User: This antibody Fv covers a helical stretch and the neighbouring loops and strands of P2-like prophage tail protein X, from Pseudomonadota.

Target: MTEYRTIDGDMIDEIAFRHYGRQDMVERVYDANPGLATRGPVLPSGVIVFLPEADPRTVNVPIRLWGRSA

Starting binder: VH: QVQLQESGPGLVKPSETLSLTCTVSGGPLAGGLWSWIRQPPGKGLEWIGYIFLSRITRYNPSLKSRVTISVDTAKNQFSLNLNSVTAADTAVYYCARSDETGPYNPGIDDDGHVWGQGTPVTVSS VL: DIVMTQSPLSLPVTPGEPASMSCRSSQSLVWLDETERLDWYLQKPGQSPQLLIYLASNRASGVSDRFSGSGSGTNFTLKISRVEAEDVGVYYCMQTFSHPYTFGPGTKVDIK

Co-folded model of the target and the binder:
């Protein structure tokens, strides 16, 4: 489990993309951080965000084909 | 294969707004970071900023008060507006797409990092 | 802002011989996943930059195995095992560790 300390103006979607290199980890990040979603989309500095482990992505799956929940 | 092409006026008067458009072909304007970079004559490269998910923007603090990057999803384009230009803004302007990789997304495909040809912009009276 | 420096600024080379250049950052580029957020680009004369190396040591698609990169958190090296005429241009390093993303000043590689 990796910890990220936010800077002012951070957004989870972007943090997850910068860390995981993919767009399918946002819900997993929120699940690992109870209450984070209630802070709104733009975060202040100094929030500790836990970044869960994940398997490497090996499948090229178009987002539109998987637009319903995984 | 994704391709990027910059377009816009090559000459802009001081104090006016520089407006450039990057047209994306061969793939959707989705995923990745969509950036503007510039290169003054005979000098190095300067990152202007990017847009992510058509809504999350990050700008170089040196330009932040004057720059806007936006997306037109219907036209598959993203744009740069730079207000109140001076001669210091004379440069070749590039648009680019980039991805992130690492242990969770190993490897880059051919569309992972793509740059446009660049478009020269001169700021002059 | 992370300041990037490059050495040498001008690198005359002989075809068939090895070449080496370096890039240094004002702070560590080691990300939480232990990757080094440093990319190398080549800008050939009259062209836009093209990616050579990402995350300090990984060759981009289509890049010759003559190119290799390595890093130590703040000191990064790009090597060409056997220089060819097509390698002429300016080599830039770029950090993607923190905003604003910043480039080094470039190493201009020319044939002697």
């Amino acid at each position: 489990m990796t910890e990220y300390r936010t800077i002012d103006g951070d957004m989870i979607d972007e943090i997850a993309f910068r860390h995981y290199g993919r767009q399918d980890m946002v819900e997993r990040v929120y699940d690992a951080n109870p209450g984070l979603a209630t802070r709104g989309p733009v975060l202040p500095s100094g929030v500790i965000v836990f970044l869960p482990e994940a398997d490497p992505r090996t499948v090229n799956v178009p987002i539109r084909l998987w637009g319903r929940s995984a | 294969q994704v391709q990027l092409q910059e377009s816009g006026p090559g000459l802009v008067k001081p104090s006016e707004t520089l407006s450039l458009t990057c047209t994306v072909s061969g793939g959707p304007l989705a995923g990745g970071l969509w950036s503007w970079i510039r290169q003054p004559p005979g000098k190095g490269l300067e990152w202007i900023g990017y847009i992510f998910l058509s809504r999350i923007t990050r700008y170089n603090p040196s330009l932040k008060s004057r720059v806007t990057i936006s997306v037109d999803t219907a036209k598959n384009q993203f744009s740069l507006n730079l207000n109140s230009v001076t001669a210091a803004d004379t440069a070749v302007y590039y648009c680019a797409r980039s991805d992130e990789t690492g242990p969770y997304n190993p490897g880059i495909d051919d569309d992972g990092h793509v740059w446009g040809q660049g478009t020269p912009v001169t700021v002059s009276s | 802002d992370i300041v990037m420096t490059q050495s040498p600024l001008s690198l005359p080379v002989t075809p068939g011989e090895p070449a080496s250049m370096s890039c240094r950052s004002s702070q560590s580029l080691v990300w939480l996943d232990e990757t080094e957020r440093l990319d190398w680009y080549l800008q050939k004369p009259g062209q836009s930059p093209q990616l050579l190396i990402y995350l300090a040591s990984n060759r981009a698609s289509g890049v010759s195995d003559r190119f290799s990169g390595s890093g130590s958190g703040t000191n990064f090296t790009l090597k060409i095992s056997r220089v060819e005429a097509e390698d002429v241009g300016v080599y830039y390093c770029m950090q993607t560790f923190s905003h604003p993303y910043t480039f080094g000043p470039g190493t201009k590689v020319d044939i002697k």

How does it sit there?

Reply: CDR-H2 faces the target's acidic D13 and E14, CDR-H3 runs from F17 to R57, and the VL loops meet Y4, R18 and H19. Binder residues are marked VH or VL, numbered sequentially along each chain; unmarked residues are the target's. Every structure and outcome here is a computed prediction, not a measurement.

User: Does VH N105->G / VL L32->I hurt or help binding?

Reply: It is predicted to hurt. In CDR-H3, VH G105 trades asparagine's hydrogen bond and packing with G21 for a backbone bond to Y20. In CDR-L1, VL I32 keeps T2 and Y4 and adds H19, which VH Y104 loses. Glycine may loosen its loop.

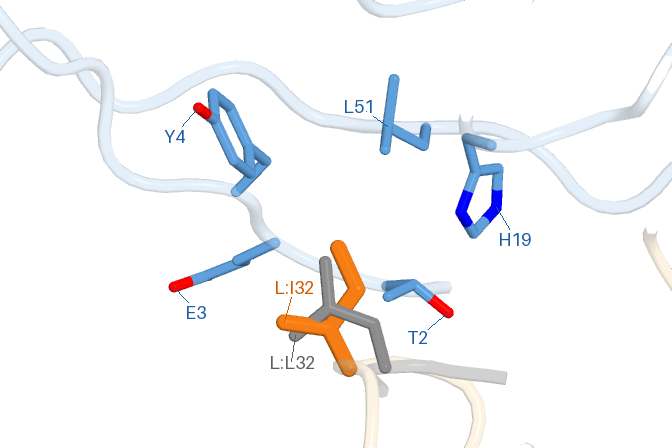
VL L32->I near T2, Y4 and H19, with the old side chain gray, the new orange and target residues blue. Each close-up shows one of several predicted models, with close polar atoms joined by dashes; a bond that most other predictions lack is treated as absent in the text.

User: With VH A30->G / VL H99->R, would binding get stronger?

Reply: Yes, the prediction is stronger, and this becomes the working design. VL H99, in CDR-L3, only grazes E14 and R18; arginine forms salt bridges with D10 and E14, plausibly outweighing repulsion from R18. VH position 30, in CDR-H1, makes no steady contact either way, though an indirect contribution remains possible.

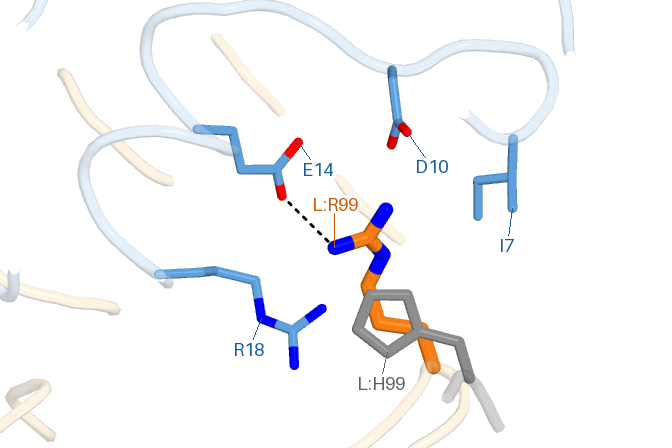
VL H99->R with D10, E14 and R18.

User: Verdict on VH Y104->E / VL L32->F?

Reply: Very detrimental, as modelled. VH Y104, in CDR-H3, lies against H19, Y20, E53 and A54 and hydrogen-bonds to R22, E53 and R57. Glutamate keeps only Y20 and A54, and its charge probably suits E53 poorly. VL F32 reaches more residues, but the pose shifts.

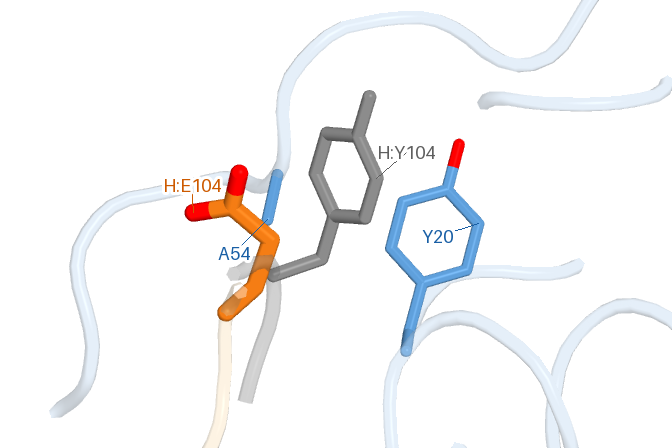
VH Y104->E with Y20 and A54, the old binder overlaid on the new pose.

User: Does VH P103->D / VH I108->Q improve affinity?

Reply: No, predicted affinity drops sharply, and no reliable pose emerges. In CDR-H3, VH P103 only brushes P56 and VH I108 has no steady contact, so contacts don't explain this; loop shape might.

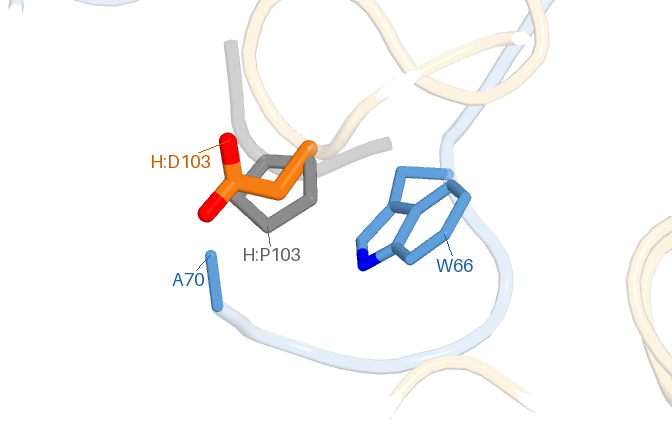
VH P103->D with W66 and A70, the variant overlaid on the earlier pose.

User: Does VH L53->S / VH E100->M help or hurt?

Reply: It helps in the prediction, and both changes join the working design. In CDR-H2, VH S53 gives up leucine's contact with D13. In CDR-H3, VH M100 lies against F17 and R18 as glutamate does. A nonpolar chain may suit that aromatic ring better, but neither change is tested alone.

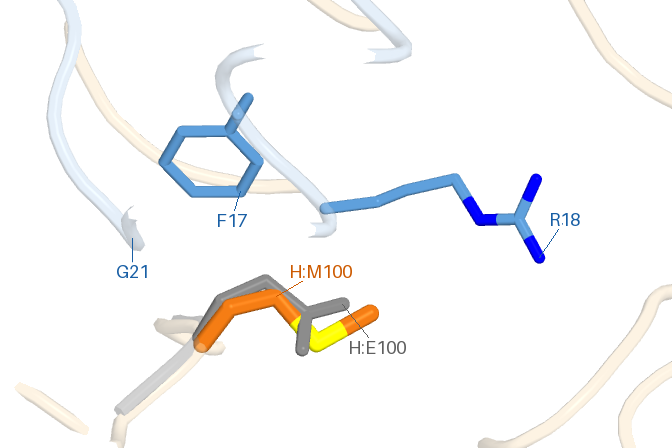
VH E100->M with F17, R18 and G21.

User: Would VH Y50->H / VH Y104->S strengthen binding?

Reply: No, it is expected to weaken greatly, and the pose becomes uncertain. VH Y50, in CDR-H2, hydrogen-bonds to E14. Histidine may fall short of it, and serine likely cannot fill the space left by VH Y104.

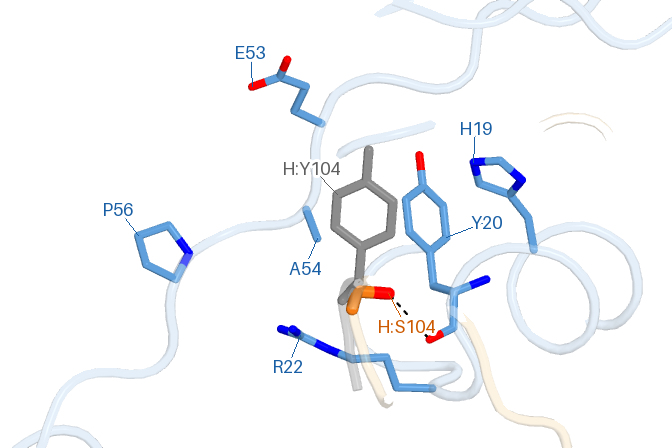
VH Y104->S with H19, Y20, E53 and A54.

User: Your verdict on VH F52->Y / VH D99->E?

Reply: Computed to be about neutral, so the working design stays. In CDR-H2, VH Y52 retains phenylalanine's contacts with E14, F17 and Q23 but loses D13. In CDR-H3, VH E99 drops a faint touch on F17. Either aromatic ring seems acceptable.

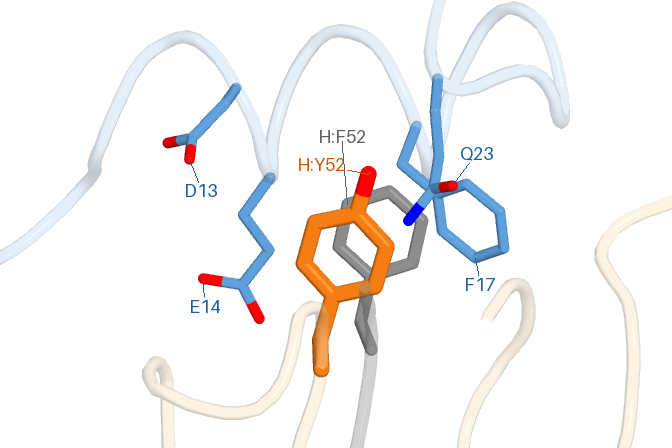
VH F52->Y with D13, E14, F17 and Q23.

User: Is affinity better with VH Y104->N / VL F97->W?

Reply: No, modelled affinity falls steeply. VH N104 holds only Y20, while VL W97, in CDR-L3, preserves the backbone hydrogen bond to R18. Losing tyrosine's many contacts is the likelier cause.

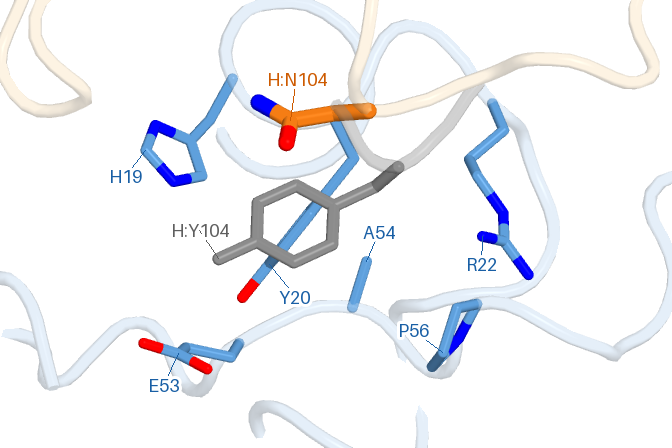
VH Y104->N with H19, Y20, R22 and E53.

User: Does VH Y50->T / VH Y104->W hurt or help?

Reply: It is predicted to hurt badly, leaving no dependable pose. Threonine is probably too short for the bond to E14, and tryptophan lacks tyrosine's hydroxyl; either could matter.

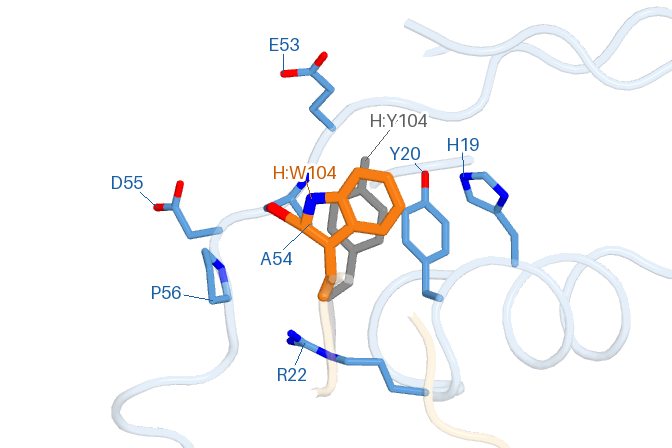
VH Y104->W with H19, Y20, E53 and A54.

User: If the binder carried VH S53->A / VH R55->V, would it bind more tightly?

Reply: No, much more weakly, by prediction. In CDR-H2, VH V55 loses arginine's salt bridge with D13, while VH A53 merely skims Q23. That acid appears to favor a positive partner.

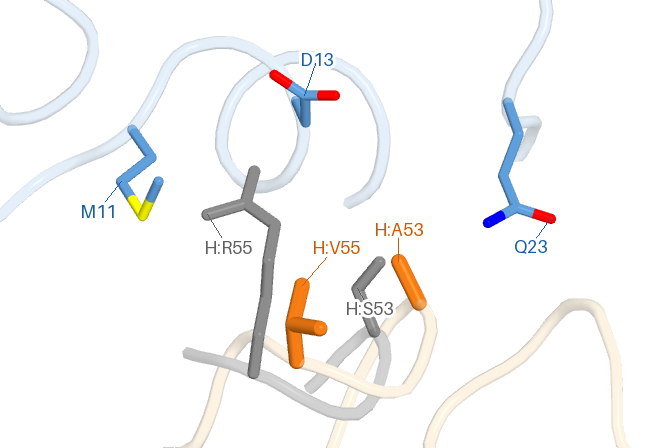
VH R55->V / VH S53->A with M11, D13 and Q23.

User: Verdict on VH L33->W / VH R55->Y?

Reply: Strongly detrimental in the model. In CDR-H1, VH L33 touches F17; tryptophan adds R18 and a hydrogen bond to E14. VH Y55 reduces the D13 salt bridge to a hydrogen bond. The pose moves and VH M100 leaves F17, so crowding, lost charge or both may be responsible.

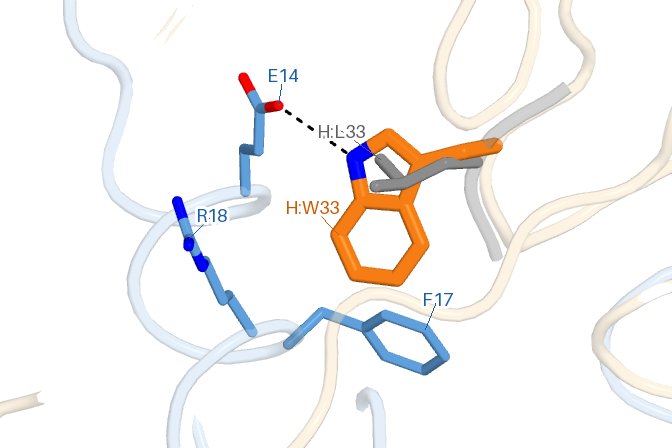
VH L33->W with E14, F17 and R18.

User: Does affinity improve with VH I56->T / VH D99->T?

Reply: No, computed affinity drops heavily. In CDR-H2, VH I56 rests against M11 and E14, but the smaller, more polar threonine keeps only M11. VH T99 still grazes F17, and VH M100 loses R18. Thinner packing may explain part of the drop.

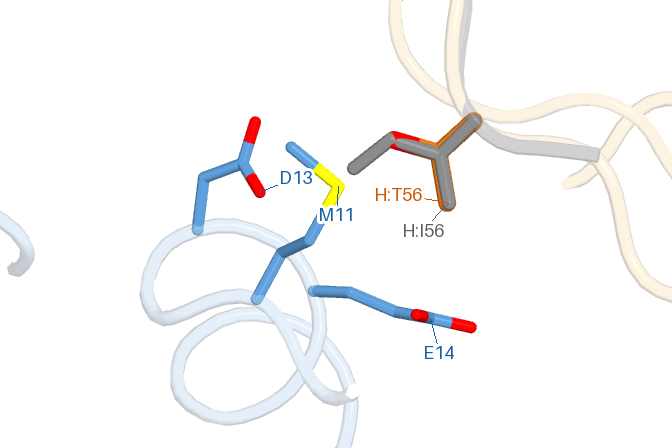
VH I56->T with M11, D13 and E14.

User: Help or harm from VH G31->A / VL L32->W?

Reply: Substantial predicted harm. In CDR-H1, VH A31 turns a faint contact with Q23 into packing and a backbone hydrogen bond. VL W32 keeps Y4 and swaps T2 for E3. These contacts don't account for the loss.

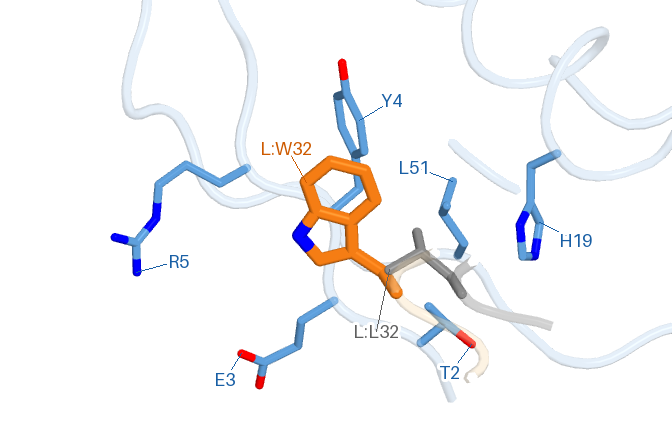
VL L32->W with T2, E3 and Y4.

User: Would binding strengthen with VH P106->V / VL W31->Q?

Reply: No, it is expected to weaken considerably. In CDR-H3, VH V106 loses proline's contact with P56. In CDR-L1, VL W31 spans Y4, R18 and H19, hydrogen-bonding to H19; glutamine keeps Y4 and bonds to the R5 backbone. The pose shifts, suggesting that one or both rings help seat the binder.

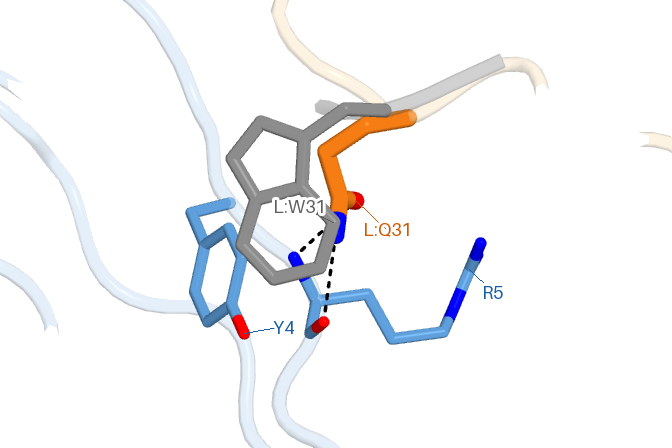
VL W31->Q with Y4 and R5, the old binder overlaid on the new pose.

User: And the verdict on VH R58->I / VH P106->L?

Reply: Detrimental, as predicted, with a shifted pose. In CDR-H2, VH I58 still touches E14 but forfeits arginine's salt bridge there and its hydrogen bond to the G9 backbone. VH L106 keeps P56 and adds a backbone bond to R57, apparently too little compensation.

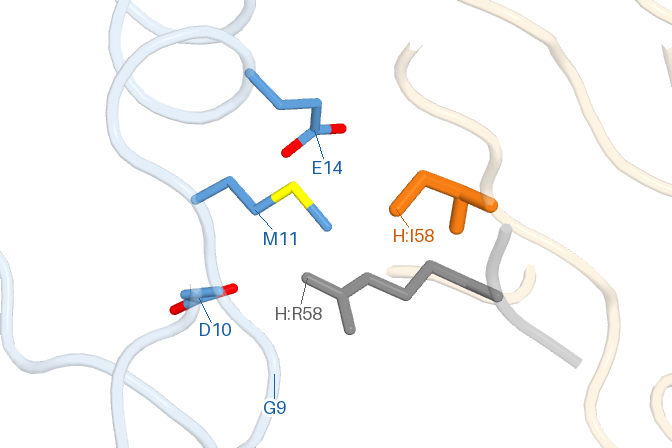
VH R58->I with G9, D10, M11 and E14.

User: Does VH F52->N / VH R58->K raise affinity?

Reply: No, predicted affinity is far lower. VH N52 engages only Q23, and VH K58 pairs with D13 instead of E14. The pose moves, breaking the bonds from VH Y50 to E14 and VH R55 to D13. Positive charge alone seems insufficient, though the missing ring clouds that reading.

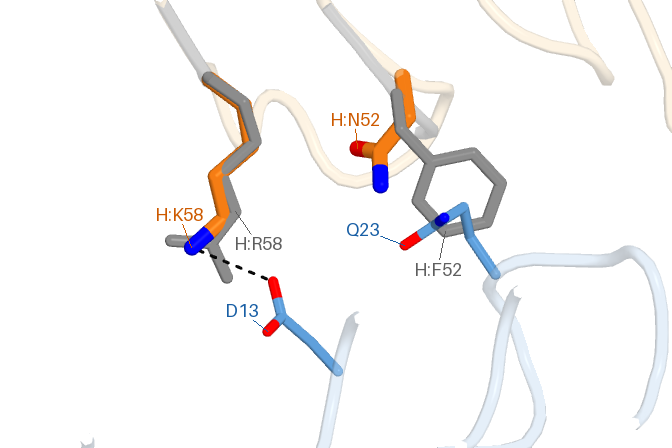
VH F52->N / VH R58->K with D13 and Q23, the old binder overlaid on the new pose.

User: Does VH G31->R / VH Y104->W help or hurt?

Reply: It hurts greatly in the model. VH R31 contacts Q23 but brings positive charge near R57. VH W104 preserves tyrosine's packing and the R22 bond, yet loses the hydrogen bonds to E53 and R57. Repulsion and lost bonds could both contribute.

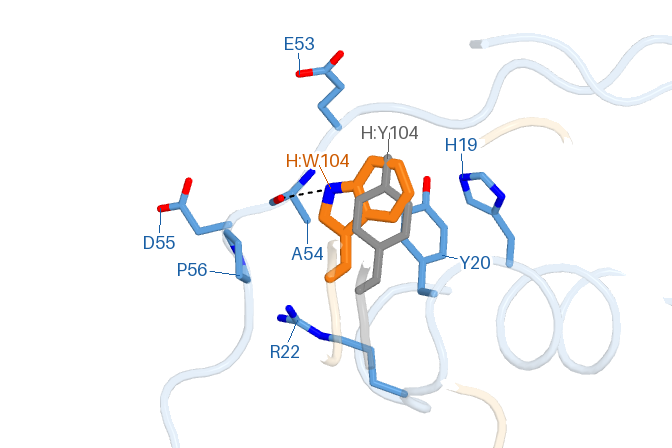
VH Y104->W with Y20, R22, E53 and A54.

User: With VH G32->M / VH N105->D, would binding get stronger?

Reply: No, it is predicted to be much weaker. In CDR-H1, VH M32 skims F17 and Q23 just as glycine does. VH D105 abandons G21 for a salt bridge with R57. Both replacements of this asparagine lose G21, hinting that the contact matters.

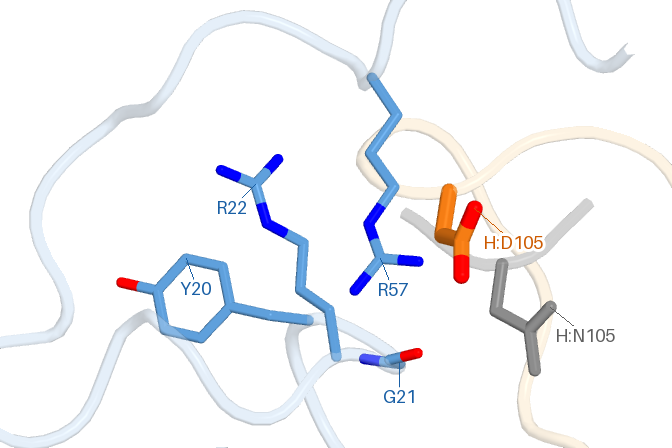
VH N105->D with Y20, G21, R22 and R57.

User: Which design is best overall?

Reply: The one carrying VH A30->G / VH L53->S / VH E100->M / VL H99->R. Its predicted binding is far better than the start's, with moderate confidence in the interface.

Final binder: VH: QVQLQESGPGLVKPSETLSLTCTVSGGPLGGGLWSWIRQPPGKGLEWIGYIFSSRITRYNPSLKSRVTISVDTAKNQFSLNLNSVTAADTAVYYCARSDMTGPYNPGIDDDGHVWGQGTPVTVSS VL: DIVMTQSPLSLPVTPGEPASMSCRSSQSLVWLDETERLDWYLQKPGQSPQLLIYLASNRASGVSDRFSGSGSGTNFTLKISRVEAEDVGVYYCMQTFSRPYTFGPGTKVDIK

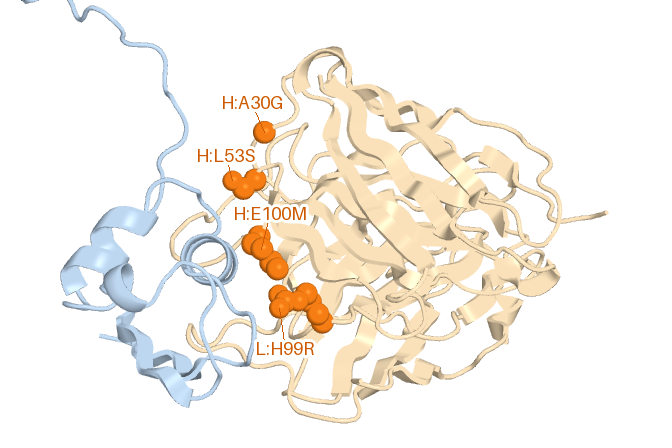
The whole final complex, target pale blue and binder pale orange, with changed side chains as orange spheres.

User: What does this target want from a binder?

Reply: The predictions favor arginines facing the acidic patch, VH R55 for D13 and VH R58 and VL R99 for E14, with VH Y50 hydrogen-bonding alongside. Around M11 and F17 they favor nonpolar packing from VH L33, VH I56, VH M100 and an aromatic ring at VH position 52. Around Y4 and H19 through G21, they favor VL W31, VL L32, VH N105 and VH Y104, which also reaches E53 and R57.

They disfavor removing those arginines, replacing VH Y104 even with tryptophan, disturbing the CDR-H3 prolines, and enlarging VH G31, VH G32 or VL L32. Because the changes come in pairs, each single-position preference remains an inference.